User: The target is a DUF6156 family protein from Betaproteobacteria.

Target sequence: MSAAEAEAPPHSVRCFLTYSGVKLPLQLSQELDSTALRHRNTYFRAEYDAQRRMLRCDKIVYGEVEMCHDYRWADDGTLREAVYTSVHDENGPQVLSFGG

Starting nanobody, numbered sequentially: QVQLVESGGGLVQAGGSLRLSCAASGFKSEISSVYWYRQAPGKEREWVAAIFLRQGIIEYADSVKGRFTISRDNAKNTVYLQMNSLKPEDTAVYYCYVVSAREYWGQGTQVTVSA

Predicted structure:
């Protein structure tokens, strides 16, 4: 690969087939390209900041956001907060705080 | 029906300013984030700036930091990119990219900076 390899994109919207474990942010795996996405009804879409920290993870089901996590990070790179939202949750967003 | 319309591009001399607009309409779901990208002829599309609406976070590529400012007008559902101190290297088609239930690209607006 050429010099383009040295410039990892600082921001990306990336899609994944699944996640594993119980850690937050969700540990996403099996990244999907545009071709693979055309064959999926359910997948995870993540947005990253300039430091490659996950800011948001959406579960997409048939073209709609079924649930999402919004993440807030401290300046030192530690996860401070996760806000879980689901279209099926009558009680509204669930907020999880870390270290704070 | 979802529509994104970029506007505000044009021809400007080096050192000049332009303000781009990304006007969104027809969105049924919350907009999560808005990104500005640009693509110069013969080059790959490159990220310029982003606003993450839920977190209130704004970020810029190093090449434009200090010269470009992203902002929004919630009443008009519009995100702006104020571009100051323009350089010939900023010449490109500028695209807004909006993340909501789906991802949407605008059609692009040309910015040309002459020496």
């Amino acid at each position: 690969m050429s010099a383009a390899e040295a410039e990892a994109p600082p921001h990306s919207v990336r899609c994944f087939l699944t996640y594993s474990g119980v850690k937050l942010p969700l540990q996403l795996s099996q990244e999907l390209d545009s071709t693979a996405l055309r064959h999926r009804n359910t997948y995870f879409r993540a947005e990253y900041d300039a430091q490659r920290r996950m800011l948001r993870c959406d579960k997409i089901v048939y073209g709609e956001v079924e649930m999402c996590h919004d993440y807030r990070w401290a300046d030192d790179g530690t996860l401070r907060e996760a806000v879980y939202t689901s279209v099926h949750d009558e009680n509204g967003p669930q907020v999880l705080s870390f270290g704070g | 029906q979802v529509q994104l319309v970029e506007s505000g591009g044009g021809l400007v001399q080096a050192g000049g300013s332009l303000r781009l607009s990304c006007a969104a309409s027809g969105f049924k779901s919350e907009i999560s984030s808005v990104y500005w990208y640009r693509q110069a002829p013969g080059k790959e599309r490159e990220w310029v700036a982003a606003i993450f609406l839920r977190q209130g976070i704004i970020e810029y590529a190093d090449s434009v930091k200090g010269r470009f400012t992203i902002s929004r007008d919630n009443a008009k559902n519009t995100v702006y990119l104020q571009m100051n101190s323009l350089k010939p290297e900023d010449t490109a088609v500028y695209y807004c990219y909006v993340v909501s239930a789906r991802e949407y690209w605008g059609q692009g607006t040309q910015v040309t900076v002459s020496a």

Advisor: The structures and binding effects here are model predictions, so experiments might show something different.

User: Round one is S33→T in the binder's CDR1, where the serine hydrogen-bonds to target E47. What happens?

Advisor: The design ranks far worse, with no reliable pose, so S33 stays. Threonine keeps the hydroxyl, but its extra methyl may be hard to accommodate in this loop as it stands.

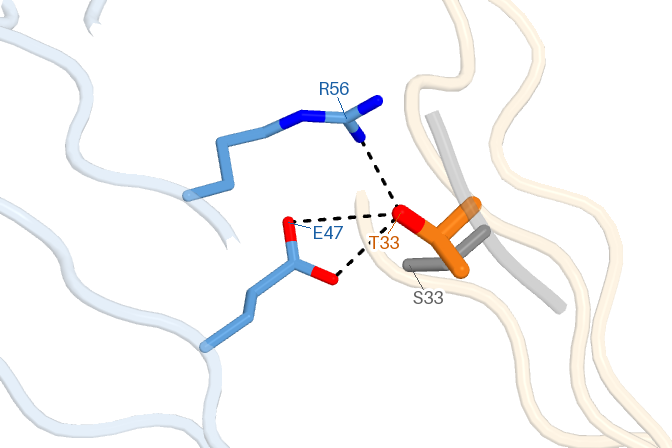
S33→T beside target E47 and R56, with the old side chain gray, the new one orange and target residues blue. The close-ups each come from a single predicted structure, whose polar contacts are dashed; some don't hold up in repeat predictions, and the text doesn't count them.

User: Next is R54→A/I58→K in CDR2. R54 forms a salt bridge with target D70 and a hydrogen bond with T85, but lies near R56. I58 makes no lasting contact.

Advisor: Predicted binding is stronger, and both substitutions carry forward. A54 rests against D70 and its backbone bonds to target R72, while binder Q55 gains a bond to the backbone of target Y71. Relieving repulsion from R56 may outweigh the lost salt bridge, though K58 could contribute without touching the target.

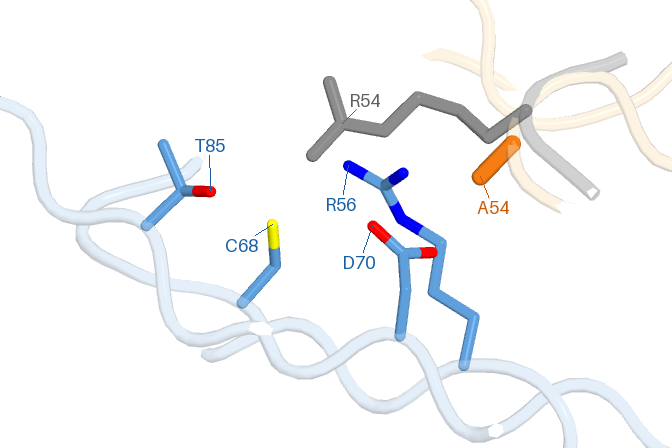
R54→A with target R56, C68, D70 and T85.

User: What about S32→P/A54→P? In CDR1, S32 hydrogen-bonds to target E47 and leans on R56, while A54 contacts D70 and R72.

Advisor: The modelled interface deteriorates sharply against the best design so far, leaving no dependable pose. Proline removes the hydroxyl at 32 and constrains both loops; either effect could be responsible.

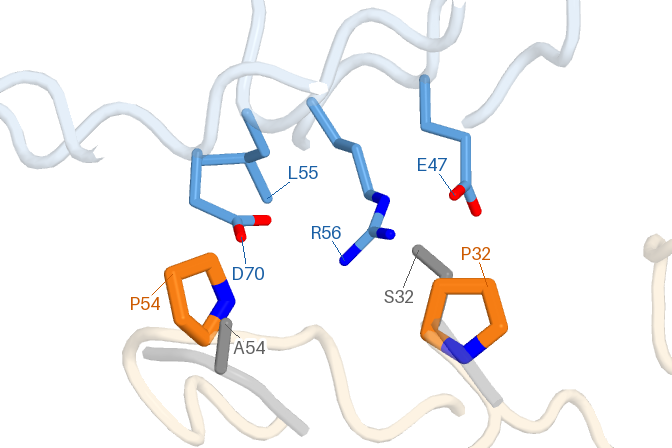
S32→P/A54→P on the earlier pose, with target E47, L55, R56 and D70.

User: In CDR3, S100 and A101 both bond to target R45 through their backbones. How does S100→W/A101→S fare?

Advisor: Computed binding goes down steeply. W100 lies against target V65, S101 only grazes Y43, I60 and G63, and both bonds to R45 vanish. Binder E59 also loses target D49 and A50, suggesting that the whole binder shifts, perhaps to fit the tryptophan.

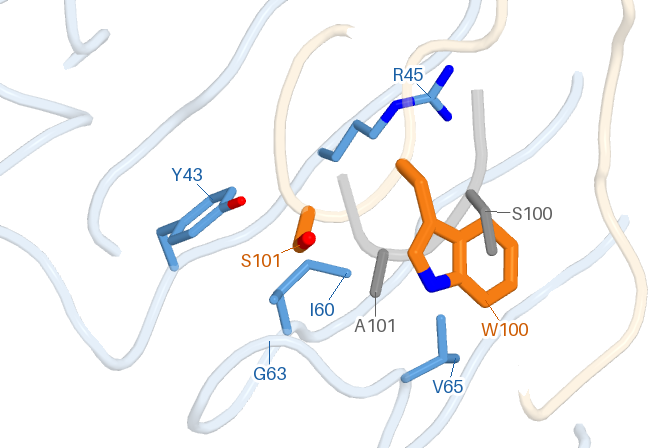
S100→W/A101→S, with the old binder on the new pose, near target Y43, R45, I60, G63 and V65.

User: Then E59→H/A101→K? In CDR2, E59 hydrogen-bonds to target H11 and the A50 backbone, close to negative D49. A101 has its bond to R45.

Advisor: This is far inferior by the score, and its placement is uncertain. Histidine may fail to reproduce glutamate's bonds, or lysine may be repelled by R45.

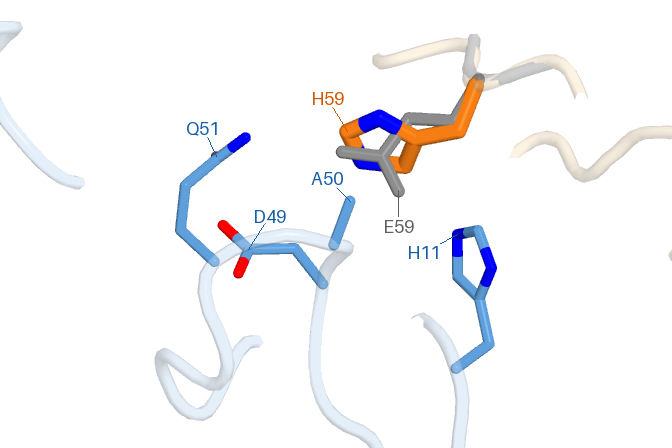
E59→H on the earlier pose, with target H11, D49, A50 and Q51.

User: Consider A54→Q/Q55→Y. A54 contacts target D70 and R72, and Q55 bonds to the backbones of target L55 and Y71.

Advisor: Predicted binding is much weaker. Q54 still touches D70, while Y55 lies along target D70, Y71 and R72 and bonds to E81. The backbone-mediated bonds of both old residues disappear, however, and the added contact apparently cannot replace them.

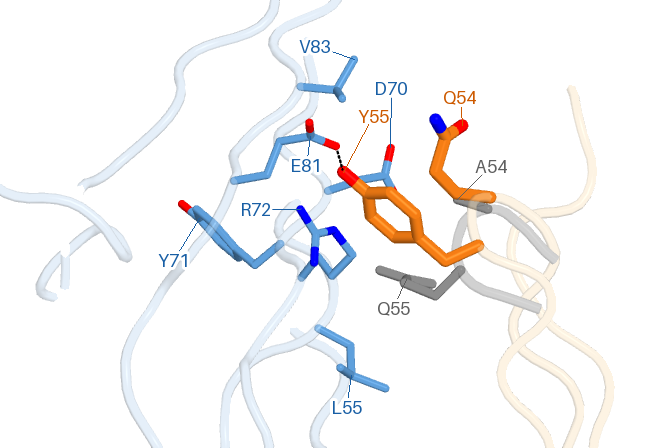
A54→Q/Q55→Y with target L55, D70, Y71, R72, E81 and V83.

User: What does Y35→R/A101→Y do? CDR1's Y35 rests on target H11 and hydrogen-bonds to E47, and A101 bonds to R45.

Advisor: It ranks much worse. R35 makes a salt bridge with E47 and bonds to the H11 backbone, while Y101 keeps the R45 bond and touches target G63. These contacts look favorable and leave the drop unexplained, although losing the ring against H11 might matter.

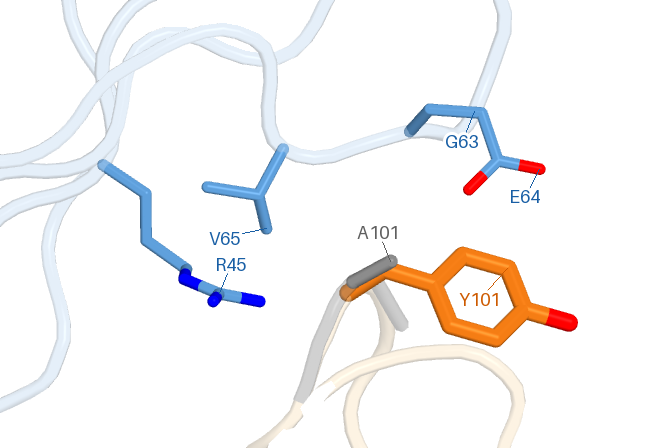
A101→Y with target R45, G63, E64 and V65.

User: And S29→A/S32→Y in CDR1? S29 just brushes target E64, and S32 contacts E47 and R56.

Advisor: Computed binding goes down. A29 has no stable contact, and Y32 bonds to R56 and touches target V65 but gives up E47. Binder A54 also leaves target D70. The ring may be too long to place its hydroxyl where serine does.

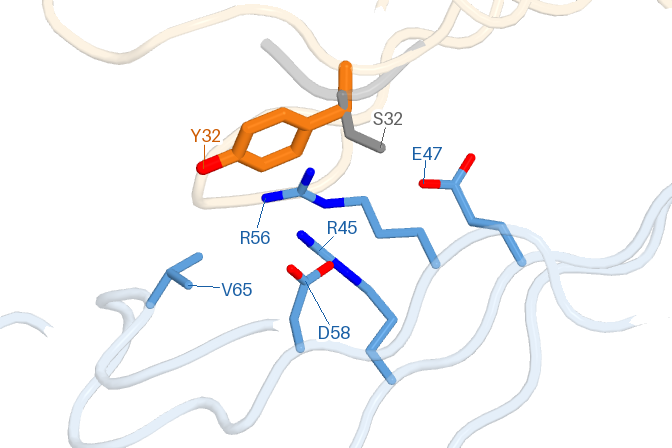
S32→Y with target R45, E47, R56, D58 and V65.

User: Next comes E59→L/E103→L. E59 bonds to target H11 and A50, and CDR3's E103 has a salt bridge with target R45.

Advisor: The result is far inferior by the score, without a trustworthy pose. Leucine can form neither side-chain hydrogen bonds nor salt bridges, so the loss of either polar anchor could explain it.

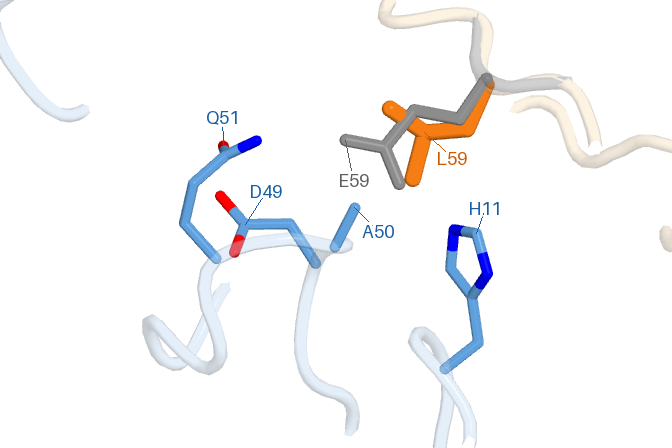
E59→L on the earlier pose, with target H11, D49, A50 and Q51.

User: How about Y35→R/V99→W? Y35 contacts target H11 and E47, and V99 in CDR3 sits against E47.

Advisor: The modelled interface deteriorates badly, and no convincing arrangement emerges. Tryptophan may crowd E47. Arginine at 35 is also suspect, having now appeared in two poor variants, though never alone.

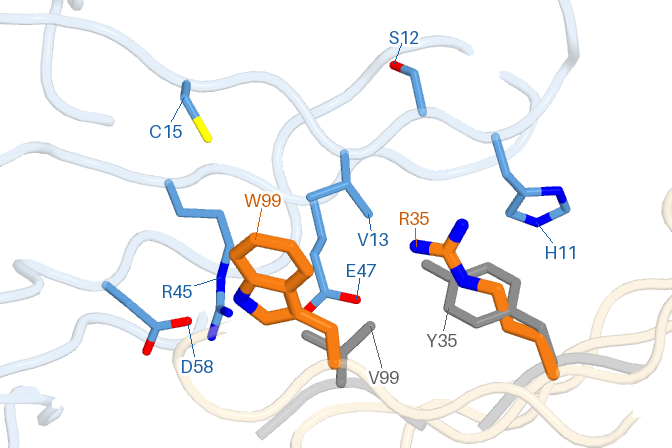
Y35→R/V99→W on the earlier pose, with target H11, S12, V13, C15, R45, E47 and D58.

User: What if S32→N is made alone, replacing the serine that bonds to target E47 and touches R56?

Advisor: Predicted binding becomes far weaker. N32 still touches R56 but has no bond to E47. This single substitution suggests that polarity is not enough, and that serine's short reach matters.

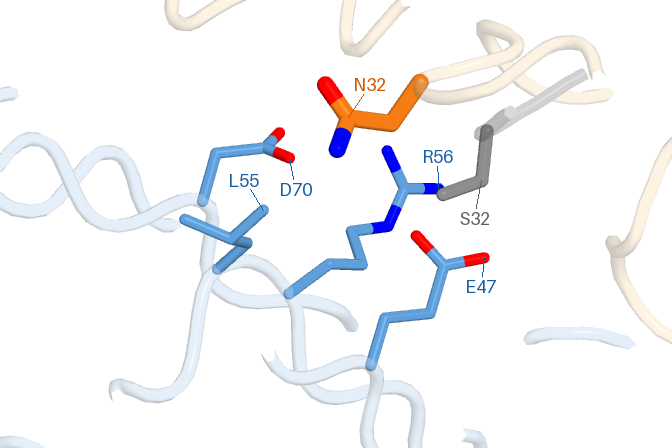
S32→N with target E47, L55, R56 and D70.

User: Now take Y35→H/Y97→L. Y35 meets target H11 and E47, while Y97, at the base of CDR3, skims target V13.

Advisor: The pair ranks far below the best design so far. H35 contacts and bonds to H11 but misses E47, and L97 makes no persistent contact. The smaller side chains may fill this region less well.

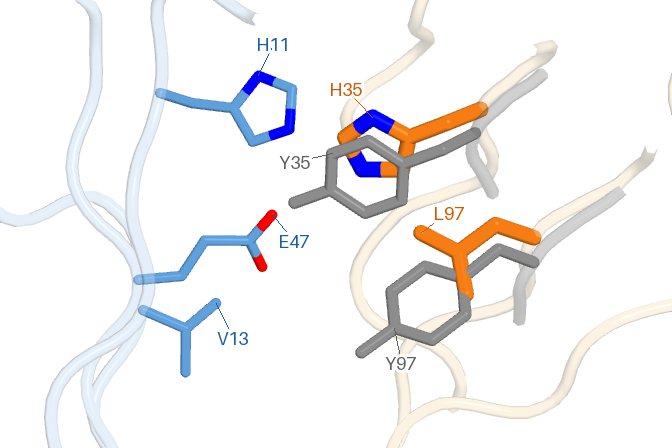
Y35→H/Y97→L with target H11, V13 and E47.

User: What follows from F52→S/V99→A? CDR2's F52 lies against target H11 and L55, and V99 against E47.

Advisor: Computed binding drops heavily, and the model finds no settled pose. Both substitutions remove nonpolar bulk, probably leaving gaps in the interface.

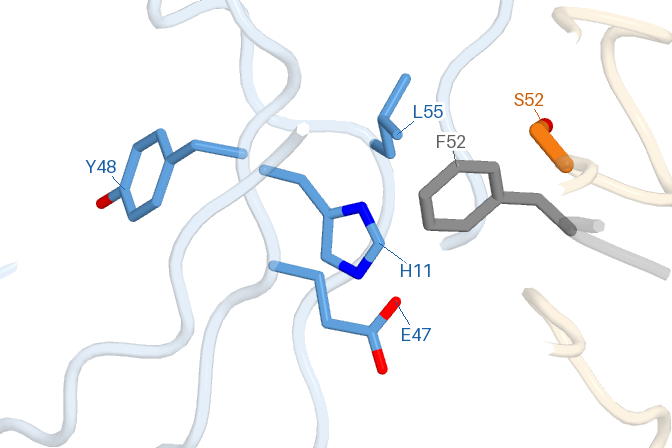
F52→S with target H11, E47, Y48 and L55.

User: And S29→H/E30→P in CDR1? S29 grazes target E64, while E30 has a salt bridge with target R56 but sits near negative D70.

Advisor: The modelled interface improves, making this the best design so far. H29 rests on target V65, and P30 fits against C68 and T85 while its backbone bonds to R56. The binder resettles: Y35 gains target P9, framework W47 moves from target H11 to E7 and A8, and S33 and Y35 lose their bonds to E47. Closer packing and less repulsion may both help, but neither substitution is isolated.

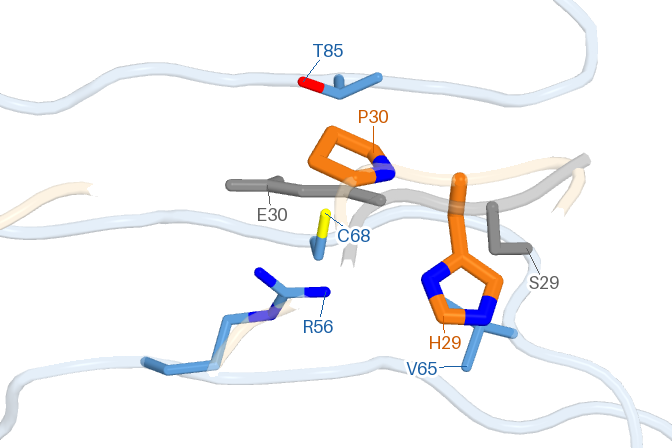
S29→H/E30→P, with the old binder on the new pose, near target R56, V65, C68 and T85.

User: S33 now only brushes target E47. What does S33→T do in this setting?

Advisor: It ranks better and is kept. T33 restores the bond to E47, and binder E59 gains one to the backbone of target H11, although binder S100 loses its bond to R45. Since the same substitution fares badly in round one, the intervening changes, plausibly those reshaping CDR1, seem to make room for it.

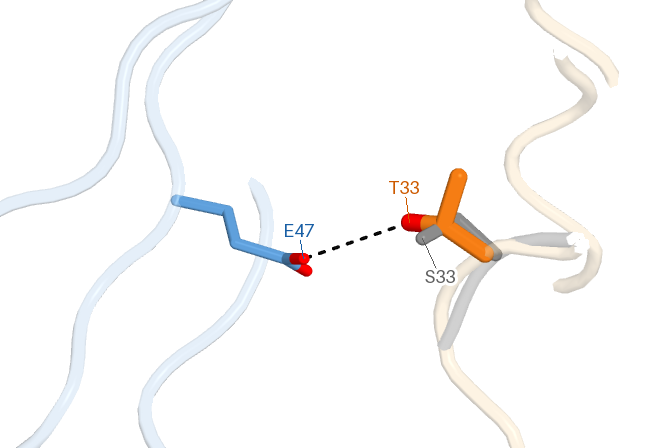
S33→T with target E47.

User: What about S32→V? The serine still bonds to target E47 and touches R56.

Advisor: Predicted binding is much weaker, with no credible pose, so S32 stays. Valine has no hydroxyl to offer E47, again pointing to the importance of that bond.

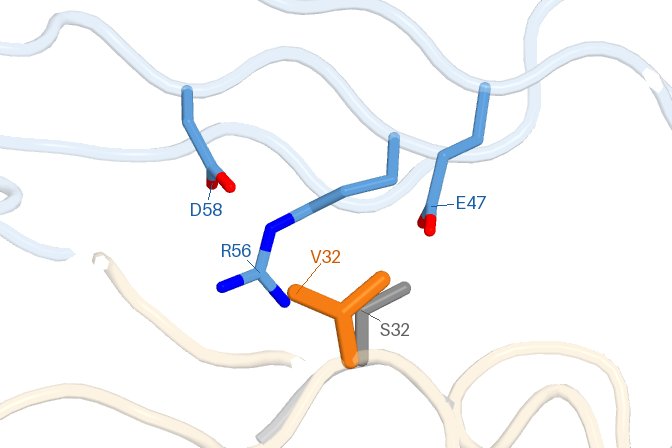
S32→V on the earlier pose, with target E47, R56 and D58.

User: Which design is best overall?

Advisor: The design from round fifteen ranks far better than the start and has a confidently predicted interface. It carries S29→H/E30→P/S33→T/R54→A/I58→K.

Final sequence: QVQLVESGGGLVQAGGSLRLSCAASGFKHPISTVYWYRQAPGKEREWVAAIFLAQGIKEYADSVKGRFTISRDNAKNTVYLQMNSLKPEDTAVYYCYVVSAREYWGQGTQVTVSA

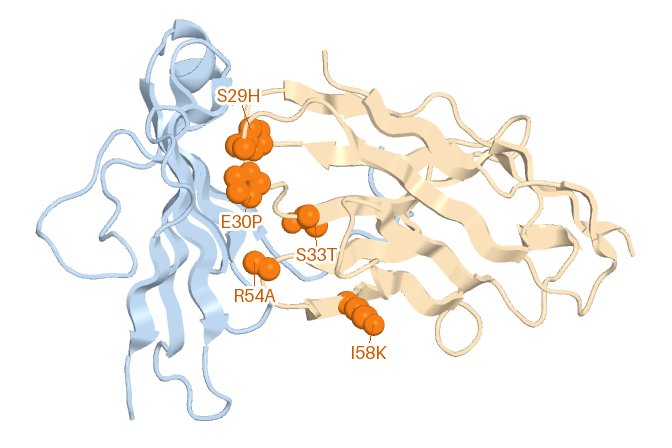
The final complex, with the target pale blue, the binder pale orange and changed side chains as orange spheres.

User: What does this target want from a binder?

Advisor: The predictions favor small hydroxyl side chains facing target E47: serine at binder 32 and, alongside H29 and P30, threonine at 33. H29 and P30 themselves cover target V65, C68 and T85. In CDR2, they favor a small residue at 54 beside target D70, and glutamine at 55 to reach the target's backbone.

Binder Y35, W47 and F52 supply aromatic surfaces along target E7 to H11 and at L55, while binder E59 bonds to H11. In CDR3, a compact A101 meets target I60, G63 and E64, and R102 forms a salt bridge with E64.

The clearest thing to avoid is replacing S32. Evidence from paired substitutions also argues against replacing Y35 or E59, shrinking F52, or adding bulk at 99 to 101. Salt bridges alone are a poor guide, since two improving rounds each give one up where a like charge sits nearby.